# Reading a minibinder interface through its substitutions

The target is a bacterial methylated-DNA--protein-cysteine methyltransferase: MGLRLSPAPTTATVRRHAVVESPIGPLALVEESGALVALSVEGARQGPVPASFGERDDNLLPHVREQLGEYFAGRLQEFDADVVLHGTPFQVRVWNALARIPYGTTGTYGQVARAIGVPRAAQAVGAANGRNPVSLLVPCHRIIGANGRLTGYAGGMERKEYLLRLEGALL

The starting design is a 72-residue minibinder: MPDYESMSLDEIDDLLMSGDLSRADRRRLAVVGIRKMRARGATLEEVNIALEEFFPDFSARELLSAVDEAEQ

In silico complex, binder last:
Amino acid sequence: MGLRLSPAPTTATVRRHAVVESPIGPLALVEESGALVALSVEGARQGPVPASFGERDDNLLPHVREQLGEYFAGRLQEFDADVVLHGTPFQVRVWNALARIPYGTTGTYGQVARAIGVPRAAQAVGAANGRNPVSLLVPCHRIIGANGRLTGYAGGMERKEYLLRLEGALL
Amino acid sequence: MPDYESMSLDEIDDLLMSGDLSRADRRRLAVVGIRKMRARGATLEEVNIALEEFFPDFSARELLSAVDEAEQ
Repeated sequence: MGLRLSPAPTTATVRRHAVVESPIGPLALVEESGALVALSVEGARQGPVPASFGERDDNLLPHVREQLGEYFAGRLQEFDADVVLHGTPFQVRVWNALARIPYGTTGTYGQVARAIGVPRAAQAVGAANGRNPVSLLVPCHRIIGANGRLTGYAGGMERKEYLLRLEGALL
Repeated sequence: MPDYESMSLDEIDDLLMSGDLSRADRRRLAVVGIRKMRARGATLEEVNIALEEFFPDFSARELLSAVDEAEQ
């Protein structure tokens, strides 16, 4: 039940993608062997590049697409999806820890660093957060700086603020 | 060569993320960053994690060289 995060297999597989309109702009959903492997807002600074998205098929991942609609409508707080994470072992540890930050709350890079046993590597946690391949479902937007600043979001600070207000984590 | 030794870890990380440094400057920042992390009690695991995250373009040999220099 809920969001299931698995590390990527070593075997190359074919990718396809869909585009979904949203209040934060077009979202690319990338599918690989039935699992979501990327969710990227148009123009994101870091994360999966468009050339890696594969052929377009707007009928893929209908369950995820439906949940995105419910999420932006404010009716869904927890995603139910299979996600395969492509990243280093450290990046995957960070992204798994991000997924535990509840809807409507925030965490800090330091809190995540402590939770995964590397309290003195909080800046590396921040860098990994910015490289999150699956925005929204892995909630990198819920991380704020220790000083309360909205930092480190690949989709931009305006989008991060929008998402936090949608979730009730920011006034 | 800029005075990287006087920079804080936050300043070093911000500079690395800006992306406009020569490989020589990036290596110098790696050495300085390792020293500052170790001075604050960071473990070798924490240092290696930071190096892999900020220097994915460096080979294992280059990373070991930077660690060895930082220990001097």

The site combines nonpolar surface, from target F90, V118, A121, A124, A127 and A128, with the polar side chains of target Q91, R120, Q123 and R131. The binder meets it mainly through helix 3, which presents E46, I49, E53 and F54. Residues belong to the binder unless marked as the target's.

Every structure and binding effect here comes from computation, with nothing measured. Each mutant is built from, and compared with, the best design so far, called the working design.

## A50V

Q: A50, in helix 3, only grazes target A124. Would you classify predicted binding after A50V as increased, decreased or unchanged?

A: Greatly increased, and V50 enters the working design. Valine packs against target A121 and Q123. Its two extra methyl groups probably fill space that alanine leaves empty.

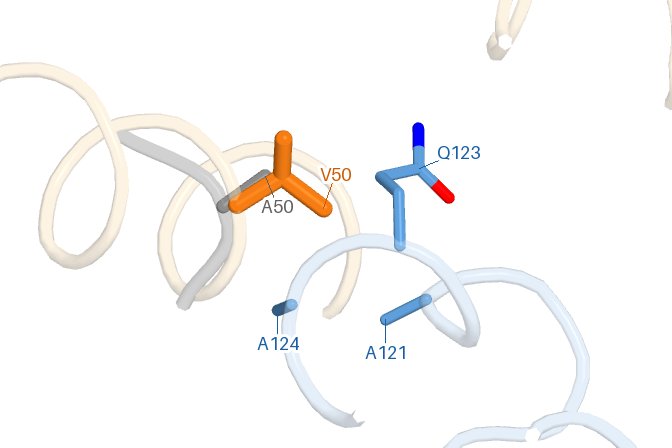
A50V beside target A121, Q123 and A124, with the old side chain gray, the new one orange and target residues blue. The close-ups each come from a single predicted structure, whose polar contacts are dashed; the text counts only contacts that most of the models share.

## V50N

Q: V50 now rests on target A121 and Q123. If I may ask, does V50N reduce the binder's predicted hold?

A: Yes, sharply, so valine stays. The mutant cannot be placed reliably on the target. Asparagine is close to valine in size, but burying its amide without hydrogen-bond partners would be costly.

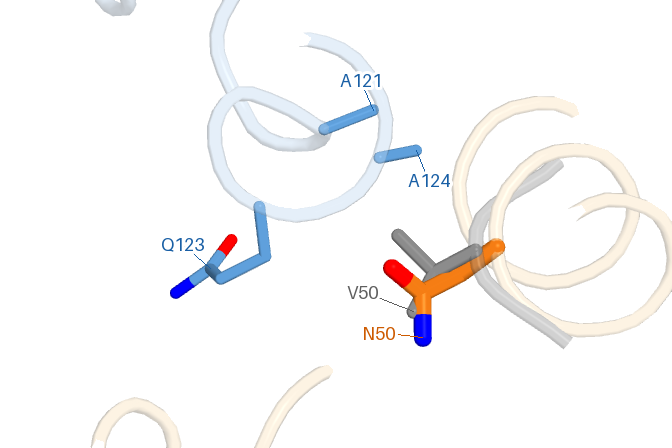
V50N with target A121, Q123 and A124.

## E46I

Q: E46, in helix 3, lies against target V118, R120 and A121 and hydrogen-bonds to that arginine's backbone. Does E46I weaken or strengthen the modelled association?

A: It weakens it greatly, and E46 is retained. No dependable bound arrangement emerges. Isoleucine offers packing but cannot accept a hydrogen bond through its side chain, which may remove an anchor.

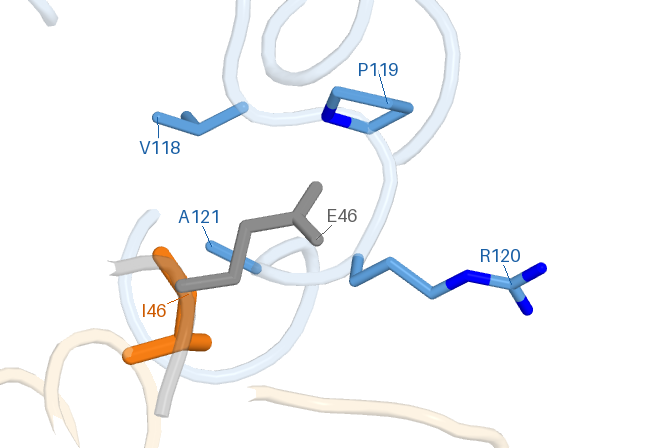
E46I beside target V118, P119, R120 and A121.

## V50L

Q: Return to V50, seated on target A121 and Q123. Following V50L, how does the binder compare with the working design?

A: It is predicted to bind far worse, so we keep valine. Leucine, although larger, only brushes target Q123 and A124. Hydrophobicity alone seems insufficient: the space apparently suits a compact side chain that branches close to the backbone.

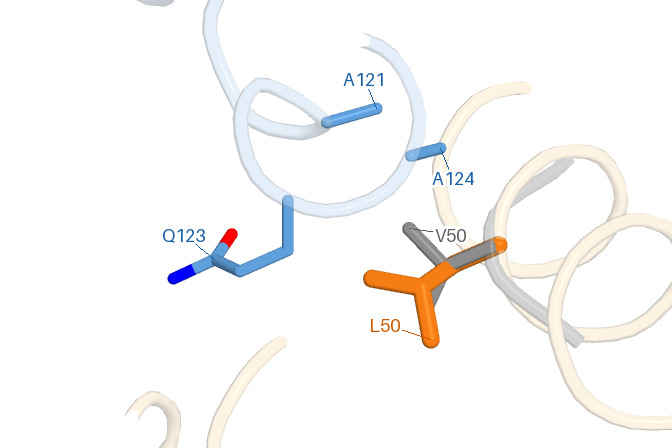
V50L with target A121, Q123 and A124.

## E46Q

Q: Glutamine has nearly the shape of E46, which fits against target V118, R120 and A121 and bonds to the loop's backbone. Is the binder expected to bind better with E46Q?

A: No, far worse, and glutamate remains. The binder's placement becomes uncertain. Since a neutral amide of the same length fails to substitute, the negative charge probably matters beside target R120.

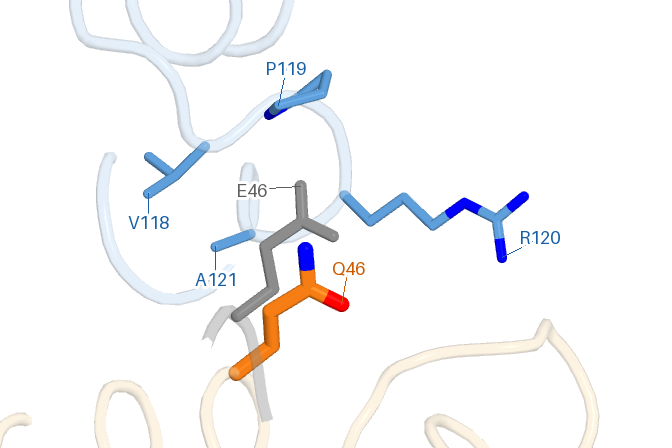
E46Q beside target V118, P119, R120 and A121.

## I34V+F55L

Q: Neither I34, in helix 2, nor F55, in the loop after helix 3, makes lasting contact with the target. Is I34V+F55L predicted to strengthen or weaken binding?

A: It is predicted to strengthen it, and both substitutions carry forward. Neither new residue engages the target steadily, but E53 gains packing on target A128. Changes within the binder may adjust how helix 3 sits, though the contacts establish neither the cause nor which substitution helps.

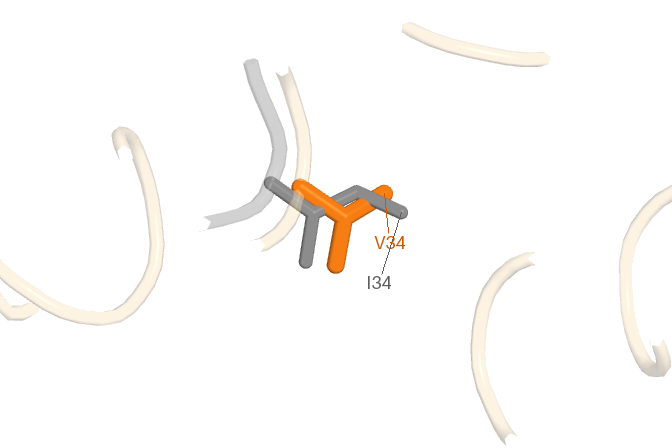
I34V, with no target residue near enough to draw.

## E46L

Q: In the working design, E46 packs against target V118, R120 and A121, making both a backbone hydrogen bond and a salt bridge to that arginine. Does E46L leave computed binding increased, decreased or unchanged?

A: Greatly decreased, so E46 stays. The mutant has no well-defined position on the target. Leucine's side chain can form neither polar interaction, a likely explanation shared with isoleucine.

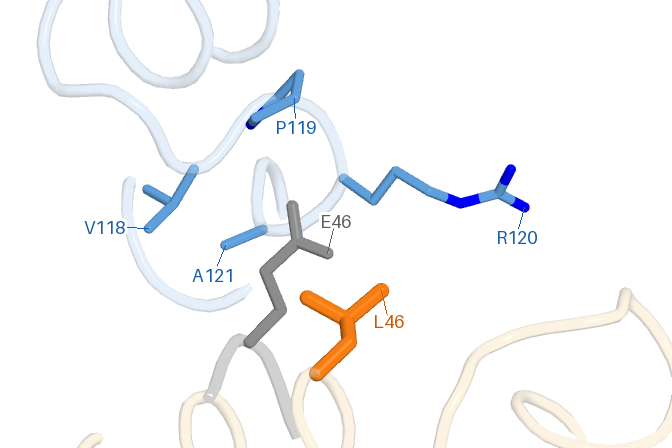
E46L beside target V118, P119, R120 and A121.

## L15A+L63I

Q: L15, in helix 1, and L63, in helix 4, have no consistent target partners. Would you say L15A+L63I reduces the predicted hold?

A: No, the hold is about the same, and the working design keeps both leucines. The replacements also lack consistent target contacts, which fits their being tolerated together.

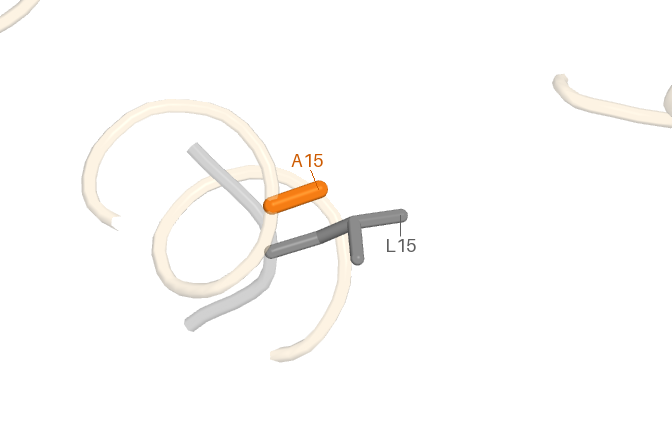
L15A, with no target residue close enough to show.

## D13A+A24E

Q: D13, in helix 1, leans on target Q123, while A24, in helix 2, has no steady target contact. Does D13A+A24E weaken or strengthen the modelled association?

A: It strengthens it, and both join the working design. A13 still packs against target Q123, and E24 finds no lasting partner on the target. D10 gains a hydrogen bond to target Q123, while V50 loses its packing there. A small, neutral residue at 13 may let that glutamine reach D10, but a contribution from A24E cannot be excluded.

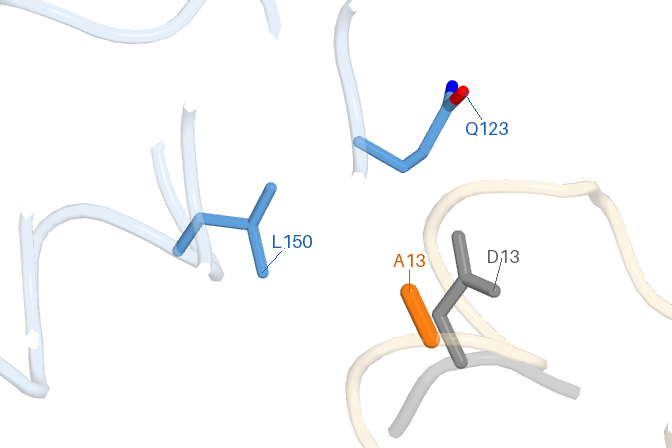
D13A with target Q123 and L150.

## F54S

Q: F54, at the end of helix 3, covers target Q123 and A127. Following F54S, how does binding compare with that of the working design?

A: It is predicted to be far worse, so the substitution is dropped. Serine keeps only the contact with target Q123, and the binder shifts. M17 now meets target G126, the backbone of R40 hydrogen-bonds to target R120, and V50 regains target Q123. Meanwhile, D10 loses its bond to that glutamine, and E53 loses packing on target A127 and A128. Removing nonpolar bulk probably unseats this end of the helix, and the new contacts apparently do not compensate.

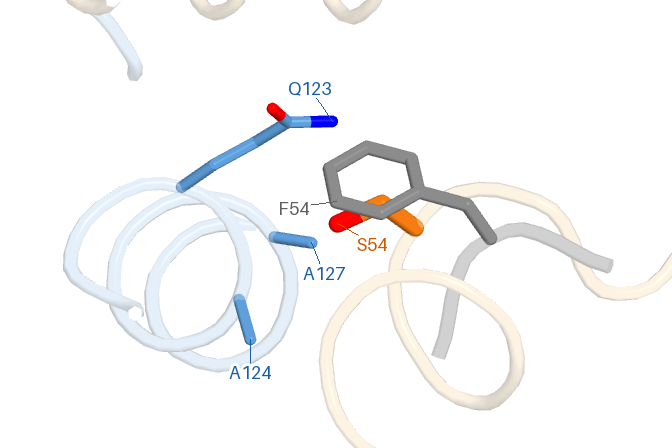
F54S with target Q123, A124 and A127.

## M37N+A42R

Q: M37, in helix 2, lightly touches target R120, and the loop residue A42 packs against it. Is binding expected to improve with M37N+A42R?

A: No, it is expected to be far worse, and neither is kept. No trustworthy complex emerges. R42 might crowd or repel target R120, or N37 might disturb the binder's own packing; this pair cannot separate those possibilities.

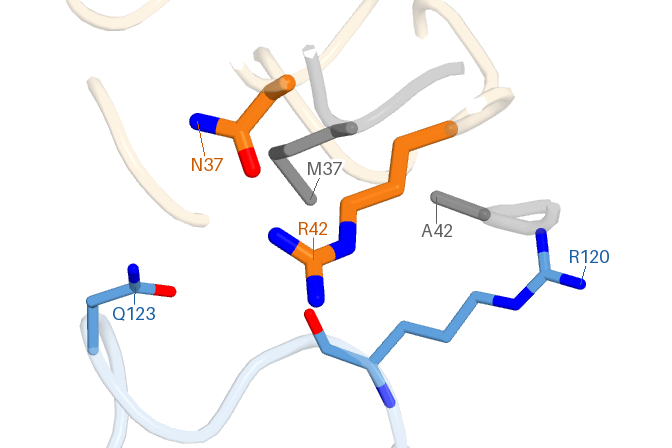
M37N+A42R with target R120 and Q123.

## A13I+E53I

Q: A13 touches target Q123. E53, in helix 3, packs along target Q91, A124, A127 and A128 and hydrogen-bonds to target Q91. It also holds target R131 through a salt bridge and a hydrogen bond from its own backbone. Is A13I+E53I predicted to strengthen or weaken binding?

A: It is predicted to weaken it greatly, so A13 and E53 remain. I13 still meets target Q123, while I53 packs against target F90 and A124 without the polar links. E45 gains a salt bridge to target R93, and F54 gains contact with target A124. Losing the E53 network is a plausible cause, although added bulk at 13 may also cost.

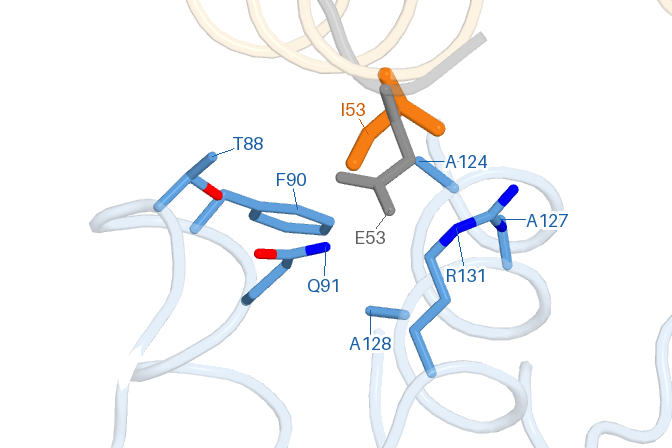
E53I with target T88, F90, Q91, A124, A127, A128 and R131.

## G41Q+E46N

Q: The backbone of loop residue G41 hydrogen-bonds to target R120. E46 grips that same arginine and packs against target V118 and A121. How would you classify predicted binding after G41Q+E46N: increased, decreased or unchanged?

A: Greatly decreased, leaving the working design as it is. The bound geometry is unresolved. Asparagine lacks glutamate's charge and reach, and replacing glycine may strain the loop, so either substitution could be responsible.

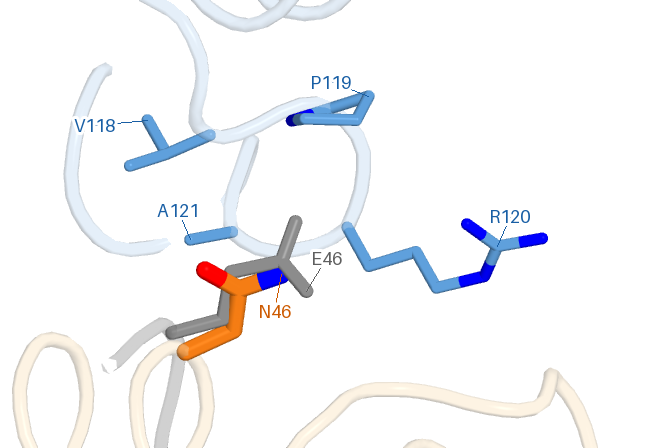
E46N beside target V118, P119, R120 and A121.

## A13E+V31I

Q: A13 sits against target Q123, while V31, in helix 2, has no persistent target contact. May I ask whether A13E+V31I reduces the computed hold?

A: Yes, by a wide margin, and neither carries forward. E13 still touches target Q123, and I31 makes no steady target contact. E45 gains a salt bridge to target R93, but D10 loses its hydrogen bond to target Q123. That bond is also missing with aspartate at 13, suggesting that an acidic neighbor interferes with it, though the effect of V31I is not isolated.

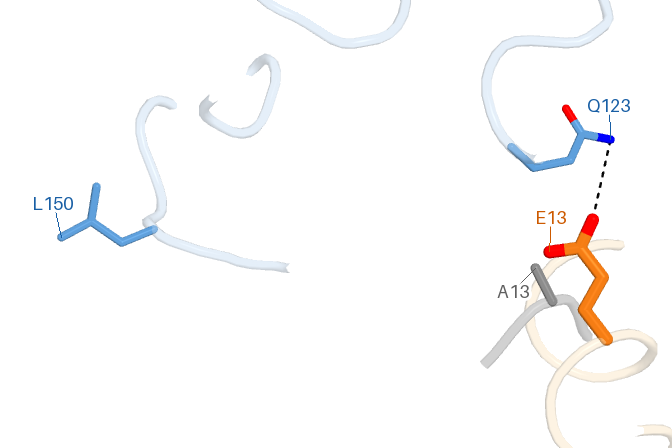
A13E with target Q123 and L150.

## E46Y

Q: E46 lies along target V118, R120 and A121, with its hydrogen bond and salt bridge to the arginine. Does the aromatic substitution E46Y weaken or strengthen the predicted association?

A: It weakens it greatly, and glutamate stays. The mutant has no convincing docked position. Tyrosine can stack against arginine, but here a bulky, neutral ring seems a poor replacement for the carboxylate.

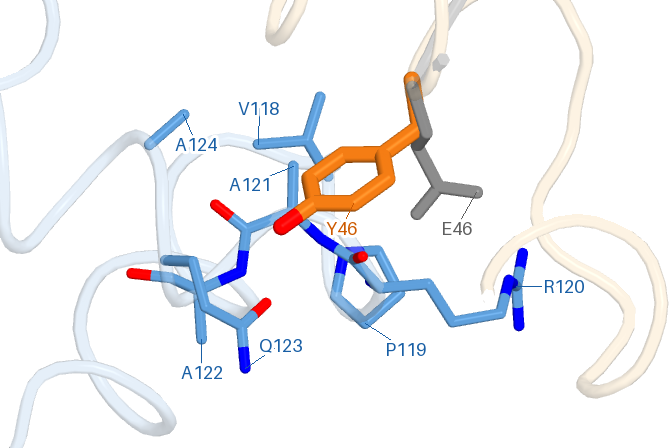
E46Y laid onto the earlier design's pose, with target residues V118 through A124.

## F54L

Q: F54 rests its ring on target Q123 and A127. Following F54L, how does the binder compare with the working design?

A: It is predicted to bind better, and L54 is adopted. Leucine only skims target Q123 and A127. V50 gains packing on target A124, while E53 gains target F90 and loses target A127 and A128. Leucine may preserve nonpolar bulk that serine lacks while letting helix 3 settle differently; its own light contacts do not explain the gain.

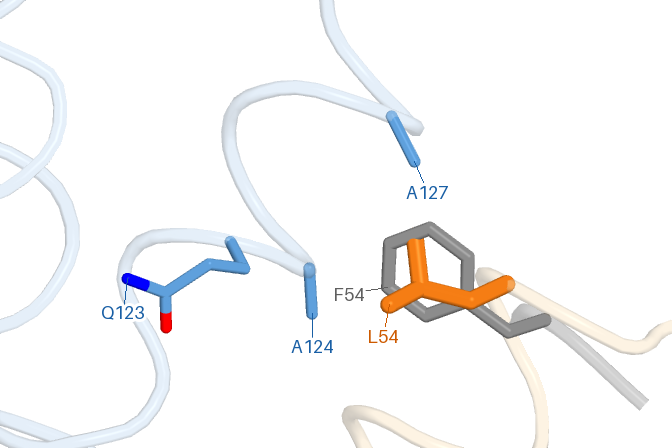
F54L with target Q123, A124 and A127.

## The resulting design

The best design overall carries D13A+A24E+I34V+A50V+F54L+F55L. It is predicted to bind far better than the start, and its interface is modelled with confidence.

Its sequence is: MPDYESMSLDEIADLLMSGDLSREDRRRLAVVGVRKMRARGATLEEVNIVLEELLPDFSARELLSAVDEAEQ

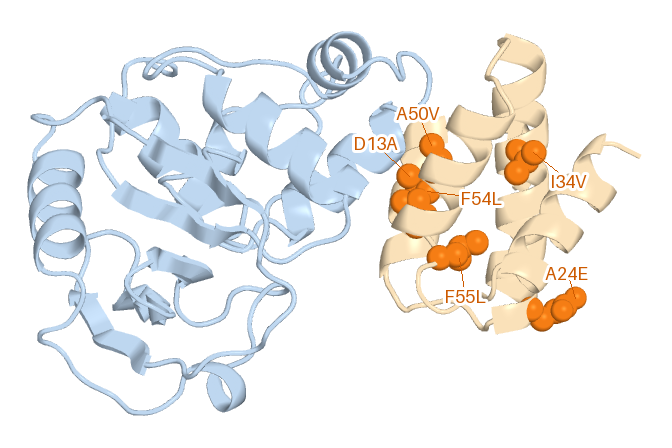
The final complex, with the target pale blue, the binder pale orange and side chains that differ from the start as orange spheres.

## What this target wants from a binder

The predictions favor a helix with two glutamates flanking compact nonpolar residues. The best-supported anchor is E46, which engages both the charge and the backbone of target R120. E53 links target Q91 and R131, though its importance is inferred from a paired substitution. Between them, I49 meets target F90, and V50 fits against target A121 and A124. Valine is favored at 50 over smaller alanine, larger leucine and polar asparagine. At 54, leucine is favored over phenylalanine, and both over serine.

Helix 1 supplies a second contact surface. L9, D10 and A13 gather around target Q123, D10 and D14 engage target R149, the latter by a salt bridge, and M17 rests on target A127. Of these positions only 13 is varied, always with a partner substitution, and alanine appears preferable. A42 likewise seems best left small beside target R120.

The predictions argue against neutral replacements for E46, whether polar or hydrophobic, and against small polar residues at 50 or 54. More tentatively, they discourage bulk or negative charge at 13, arginine at 42 and a hydrophobic replacement for E53.